User: What chemical problem does this site on the SmpA/OmlA domain-containing lipoprotein from Alphaproteobacteria pose for an antibody Fv?

The target sequence: MTAIRHRRPMFAALALAASLALAGCLHEDSKAEIVKKAEQATTKAELRAALGEPKTLNKVGPLEEWVYEASDGVVRFPILGDRVGPVVTGEKTKN

The starting Fv: VH: EVQLVQSGAEVKKPGSSVKVSCKASGGTFRIDPSSWVRQAPGQGLEWMGVISHYLQMTDYAQKFQGRVTITADESTSTAYMELSSLRSEDTAVYYCARWYKDENNKELNYWGQGTLVTVSS VL: NFMLTQPHSVSESPGKTVTISCTRSSGSIEDDDLQWYQQRPGSAPTTVIYRNDKKPSGVPDRFSGSIDSSSNSASLTISGLKTEDEADYYCQSFDEDTSPYVFGGGTKLTVL

Co-folded model of the target and the binder:
Amino acid sequence: MTAIRHRRPMFAALALAASLALAGCLHEDSKAEIVKKAEQATTKAELRAALGEPKTLNKVGPLEEWVYEASDGVVRFPILGDRVGPVVTGEKTKN
Amino acid sequence: EVQLVQSGAEVKKPGSSVKVSCKASGGTFRIDPSSWVRQAPGQGLEWMGVISHYLQMTDYAQKFQGRVTITADESTSTAYMELSSLRSEDTAVYYCARWYKDENNKELNYWGQGTLVTVSS
Amino acid sequence: NFMLTQPHSVSESPGKTVTISCTRSSGSIEDDDLQWYQQRPGSAPTTVIYRNDKKPSGVPDRFSGSIDSSSNSASLTISGLKTEDEADYYCQSFDEDTSPYVFGGGTKLTVL
């Protein structure tokens, strides 16, 4: 897993629609912002609605871990079946 | 080698409860989730719920919400399933199953031998 | 909420190939990992396929799994059929909206 930090890279306007999409992707929430956005989510559907698809999804049977990259680390959501468990925050993985 | 051994068959009256145990031996399944699945005579498999002792979380199938309680005791490596307000349609073989991911990321799913619960007057 | 539909029974001769289907009623078969279990008479189920097409250690090479988006279905294929393959086979997937586990109704495979 590679942590990517977006610190205002301005992409050359190669295609207008592509440039607008990339501008949205350049904003990276902090751990606190991610936790706040997800604080009411108790199911997978609610978590996806709050945060979108995770950067990394790990599974073993009914156990999942949804990993979101933050500007200041990572936010991990354990999931058992459909229920979202206690959030875990951490540092970006070093290689 | 991993084994899941369940408690013996039980005969119950309608309205009562049953608690089935499932003990793991061998391997290191303390952190892996335990599921409960039942099978009525001549019927298919029906998922009831799951527990992760490590996460201290449970999730239950909607059909059983309010009647099923799944617990675990880490010190004995044993999971329990309790089903209350029994009816004749609860007659089934009850299986425990545990998920396990080995060092090569292969998923393995081990099943206990099954526990027959018969609900009759 | 989706269902997985399997044929009630299939049969085939030893040495031949059989395919057991598992059709998903709503959403895409690609959305959620799918497993296949074998249950011999009087025994607990065992996993023969996980994550659509992967085999646990010890499962013979003649077992294979696949999914097909155009028919929204999964298939378990058993080649070189042996009498010991006679069993019930269940597909199972995950419903991320309401319940983590959905089982198909099961298929009785008879080896004639």

Reply: The site is made mostly of strands and loops, where valine, leucine, proline and glycine lie among charged side chains. A binder has to cover that nonpolar surface while accommodating nearby charges and backbone groups, which are costly to take out of water without a partner.

All structures and outcomes here are computed, and none is confirmed by experiment. Binder residues carry HC or LC for the heavy or light chain, and those without a prefix belong to the target. Numbering is sequential along each chain, with no antibody scheme applied.

User: What does LC F94Y do in CDR-L3?

Reply: Predicted affinity stays about the same. The phenylalanine rests against the target's G61 and P62, whereas tyrosine only grazes them, and LC P100 loses contact with G81. The added hydroxyl appears to bring nothing useful to this loop, so the starting design remains the baseline.

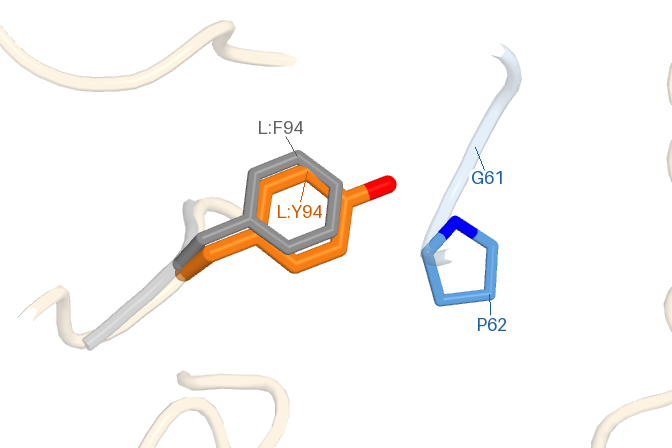
LC F94Y beside G61 and P62, with the old side chain in gray, the new one in orange and target residues in blue. In every panel, a dashed line is a polar contact in that particular model; the text follows the consensus of the predictions, so the two can differ.

User: And LC F94W?

Reply: This design is predicted to bind about as well as the baseline. Tryptophan covers G61 and P62 just as phenylalanine does. The loop seems to accept different aromatic rings without rewarding the larger one, and LC F94 stays.

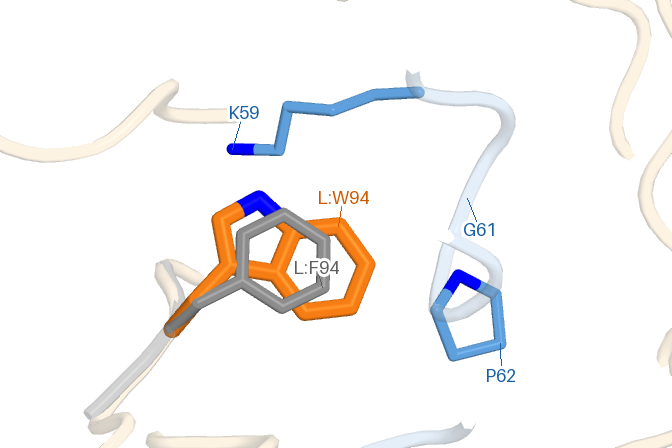
LC F94W with the target's K59, G61 and P62.

User: How does HC L55Y fare in CDR-H2?

Reply: It is expected to be a much stronger binder. Leucine lies against P78 alone, while tyrosine keeps that contact, reaches L63 and E65, and forms a hydrogen bond to E65. Its ring can cover nonpolar surface while its hydroxyl serves a carboxylate, which probably explains the gain.

The surroundings adjust too: HC P33 gains V60, and HC M57 gains P78 and P86. HC S52 leaves L80, and HC D59 gives up both R83 and its hydrogen bond to the D82 backbone. HC L55Y is carried into the new baseline.

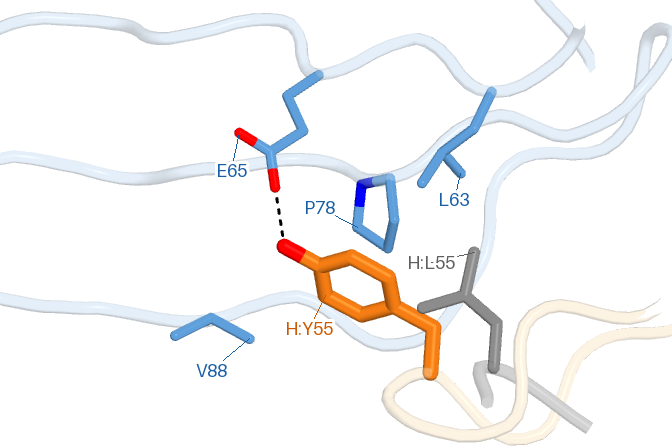
HC L55Y among the target's L63, E65, P78 and V88.

User: What about LC T98V in CDR-L3?

Reply: By the model, it is about as likely to bind as the baseline. Neither threonine nor valine makes lasting contact with the target, so exchanging a hydroxyl for a methyl has little to act on. LC E96 no longer sits close to the similarly charged D82, but that brings no evident benefit. The mutation is left out.

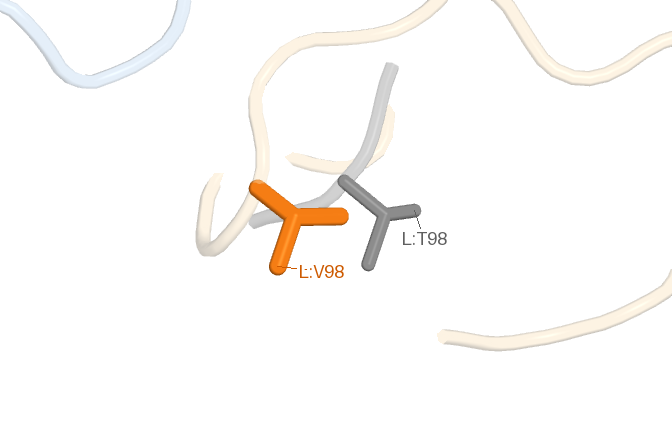
LC T98V, with no target residue near enough to be drawn.

User: What happens with HC Y55R?

Reply: Predicted affinity falls. The tyrosine's hydrogen bond to E65 disappears along with its packing against L63, E65 and P78, and HC W99 loses V60. Arginine could in principle pair with E65, but here it merely brushes P86, V87 and V88. A flexible, charged chain seems a poor substitute for the ring, so the baseline keeps tyrosine.

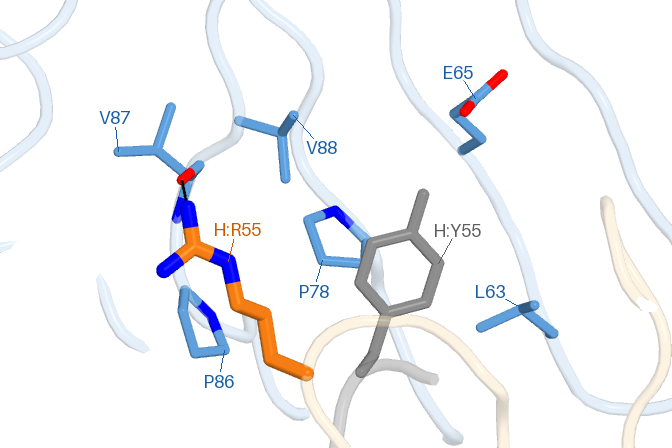
HC Y55R with the target's L63, E65, P78, P86, V87 and V88.

User: How about HC E107D in CDR-H3?

Reply: There is little change in predicted affinity. In this baseline the glutamate forms a hydrogen bond to the G61 backbone, while aspartate, one methylene shorter, only skims K59 and G61. That bond apparently contributes little overall, perhaps because water can replace it. HC E107 is retained.

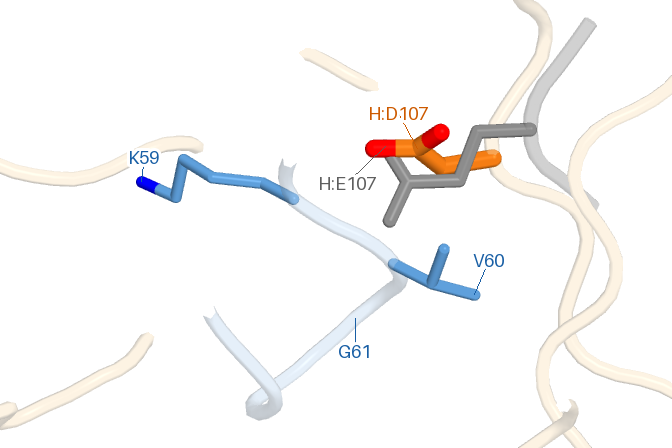
HC E107D near the target's K59, V60 and G61.

User: What does LC E96S do in CDR-L3?

Reply: The design is expected to be neither a stronger nor a weaker binder. Glutamate makes a salt bridge with K44 on a target helix, but also lies near the negative D82. Serine has only glancing contact with K44, G81 and D82. Removing an attraction and a repulsion together may roughly cancel out, and the baseline is unchanged.

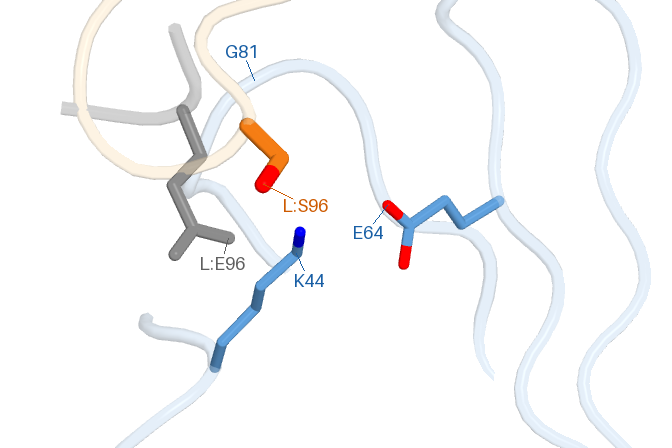
LC E96S with the target's K44, E64 and G81.

User: And HC P33Q in CDR-H1?

Reply: Predicted affinity rises sharply. Proline touches V60, P62 and L63, whereas glutamine keeps only L63, so its own contacts do not explain the result. The gains lie earlier in the loop, where HC R30 now rests against E65 and R76, and HC I31 reaches N58.

Proline restricts the backbone, and replacing it may let CDR-H1 settle more favorably along the target's strands. This seems to outweigh the contacts lost between HC Y55 and L63, HC M57 and P86, and HC W99 and P62. The baseline now carries HC P33Q/L55Y.

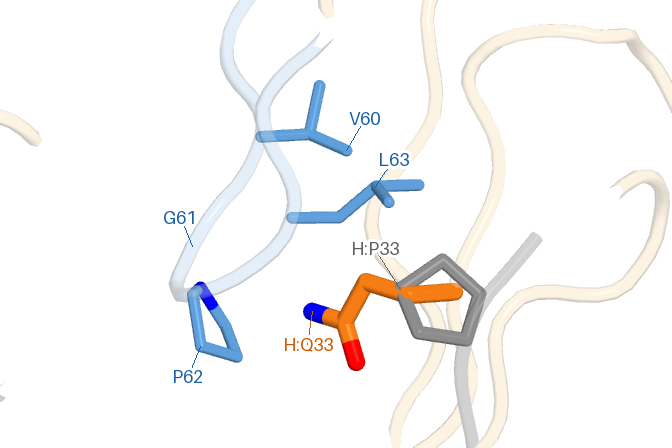
HC P33Q beside the target's V60, G61, P62 and L63.

User: What comes of HC S52V in CDR-H2?

Reply: It is predicted to bind worse. Serine sits against L63, and valine touches L80 as well, but the neighbors rearrange. HC I31 trades N58 for L63, HC Q33 leaves L63 and forms a hydrogen bond to the V60 backbone, HC D59 loses L80, and HC Y54 gains V88. Although valine suits leucines chemically, its branched shape may disturb the fit around it. Serine stays.

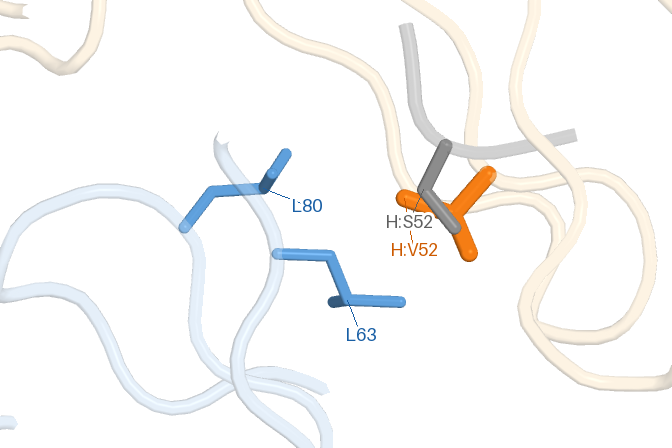
HC S52V with the target's L63 and L80.

User: What about HC M57L in the same loop?

Reply: Predicted affinity holds roughly level. Methionine stretches across P78, L80, R83 and G85, while the shorter leucine retains P78 and G85. Elsewhere, LC S99 picks up G81. The retained nonpolar contacts may be enough at this position, but with no clear gain the baseline keeps methionine.

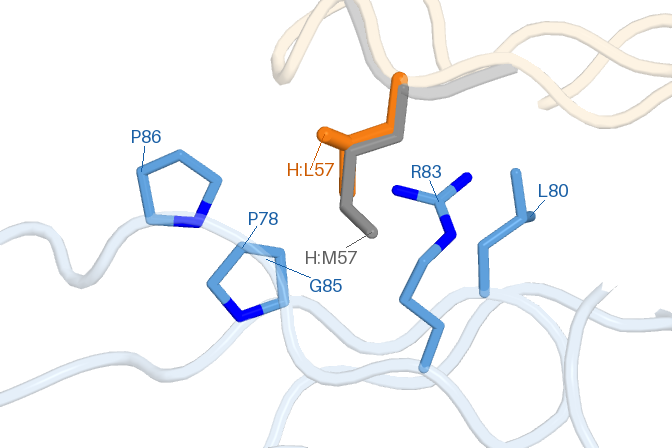
HC M57L, with the old binder laid onto the new pose, near the target's P78, L80, R83, G85 and P86.

User: How does HC Y55R behave with HC Q33 in place?

Reply: It is again less likely to bind, by the model. Arginine now lies along P78, P86 and V88, but lacks the tyrosine's packing and hydrogen bond with E65. HC R30 also withdraws from E65 and R76.

That removes a close approach of positive charges, while HC I31 gains L63 and HC Q33 bonds to the V60 backbone, yet these changes do not compensate. Both arginine designs point to the value of engaging E65, and HC Y55 remains.

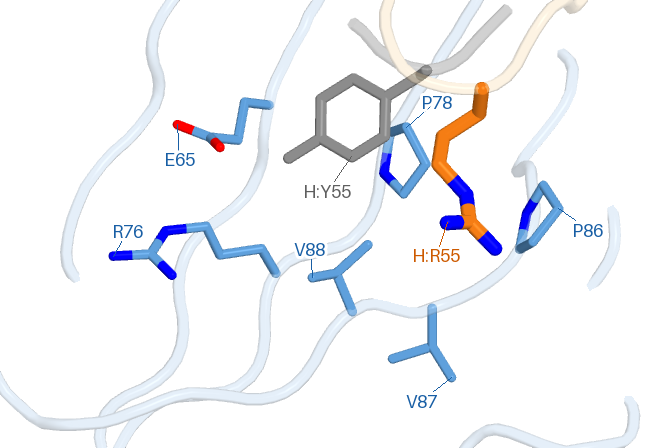
HC Y55R among the target's E65, R76, P78, P86, V87 and V88.

User: What does HC Y100F do in CDR-H3?

Reply: This design is predicted to bind much like the baseline. Either ring makes only faint contact with V60, so the hydroxyl appears to have little role at the interface. The mutation is not carried forward.

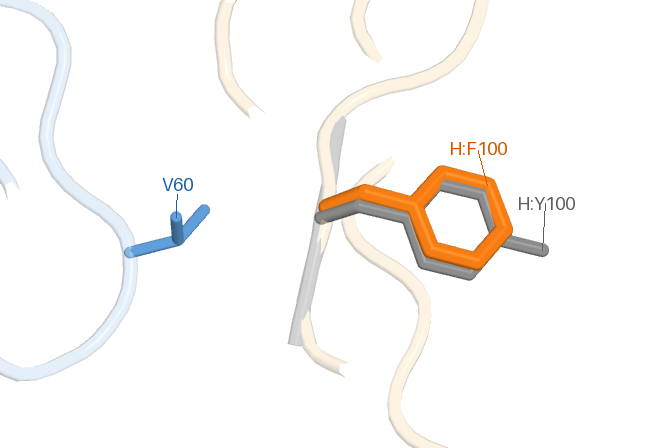
HC Y100F near the target's V60.

User: And HC I31S in CDR-H1?

Reply: A weaker binder is expected. Isoleucine spans N58, V60 and E65, but serine reaches only V60. HC R30 and HC Y55 also stop packing against E65, although HC Y55 gains L63 and HC M57 gains P86. Isoleucine's nonpolar bulk probably both covers the strands and supports its neighbors around E65. The baseline keeps it.

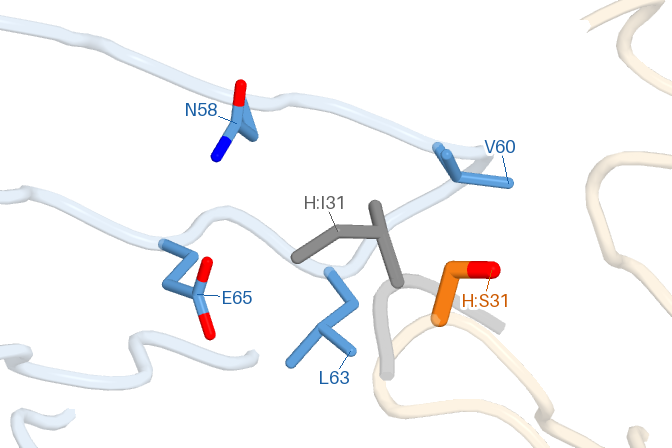
HC I31S with the target's N58, V60, L63 and E65.

User: How does HC V50W fare in CDR-H2?

Reply: Predicted affinity falls steeply. Valine fits against P62 and L80, and tryptophan touches both plus L63. HC M57 also gains P86, and HC K101 forms a hydrogen bond to the K59 backbone. These added contacts do not account for the loss. One possibility is that the large indole crowds a space suited to valine and strains the wider fit. HC V50 stays.

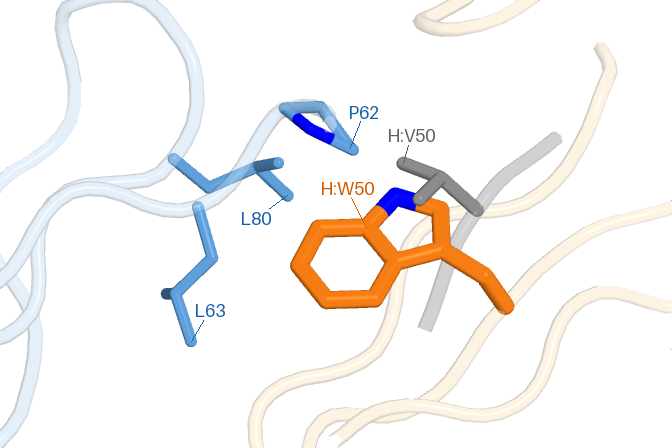
HC V50W beside the target's P62, L63 and L80.

User: What about HC W99V in CDR-H3?

Reply: The model makes it about equally likely to bind. Tryptophan covers V60 and G61, while valine holds on to V60 alone. A small nonpolar side chain seems sufficient here, though it offers no advantage, and the baseline stands.

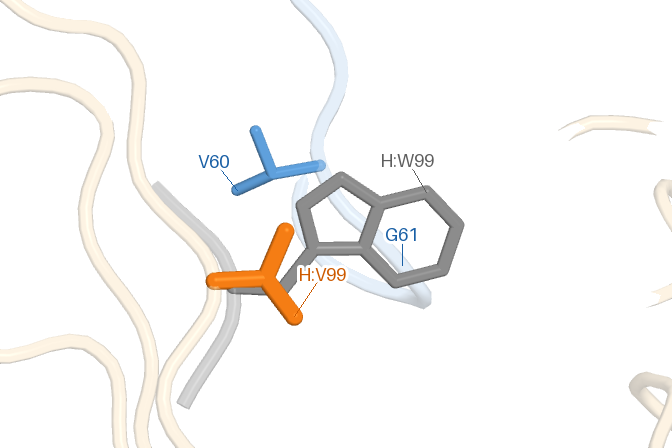
HC W99V with the target's V60 and G61.

User: Which design comes out best overall?

Reply: It is the one carrying HC P33Q/L55Y, with the light chain unchanged. It is predicted to bind far better than the starting Fv, and its interface is modelled with confidence.

Its sequence: VH: EVQLVQSGAEVKKPGSSVKVSCKASGGTFRIDQSSWVRQAPGQGLEWMGVISHYYQMTDYAQKFQGRVTITADESTSTAYMELSSLRSEDTAVYYCARWYKDENNKELNYWGQGTLVTVSS VL: NFMLTQPHSVSESPGKTVTISCTRSSGSIEDDDLQWYQQRPGSAPTTVIYRNDKKPSGVPDRFSGSIDSSSNSASLTISGLKTEDEADYYCQSFDEDTSPYVFGGGTKLTVL

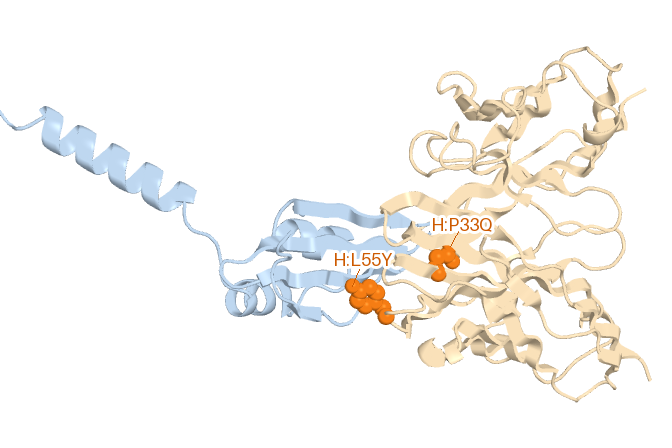
The whole complex, with the target in pale blue, the binder in pale orange and the side chains of HC P33Q/L55Y as orange spheres.

User: What does this target want from a binder?

Reply: The predictions favor a heavy chain that engages E65 while covering the nonpolar surface around it. At HC 55 they prefer tyrosine to leucine or arginine, with its ring against P78 and V88 and a hydrogen bond to E65. In CDR-H1 they favor isoleucine's bulk at HC 31 and glutamine over proline at HC 33, an arrangement in which HC R30 forms a salt bridge with E65.

Near P62, L63 and L80, they favor compact side chains: valine at HC 50 and serine at HC 52. There is more latitude in the aromatic ring at LC 94 and the nonpolar side chains at HC 57 and HC 99. The mutations tried at HC 100, HC 107, LC 96 and LC 98 make little difference.

The changes to avoid are arginine at HC 55, serine at HC 31, valine at HC 52 and, above all, tryptophan at HC 50, where touching more of the target comes with much lower predicted affinity.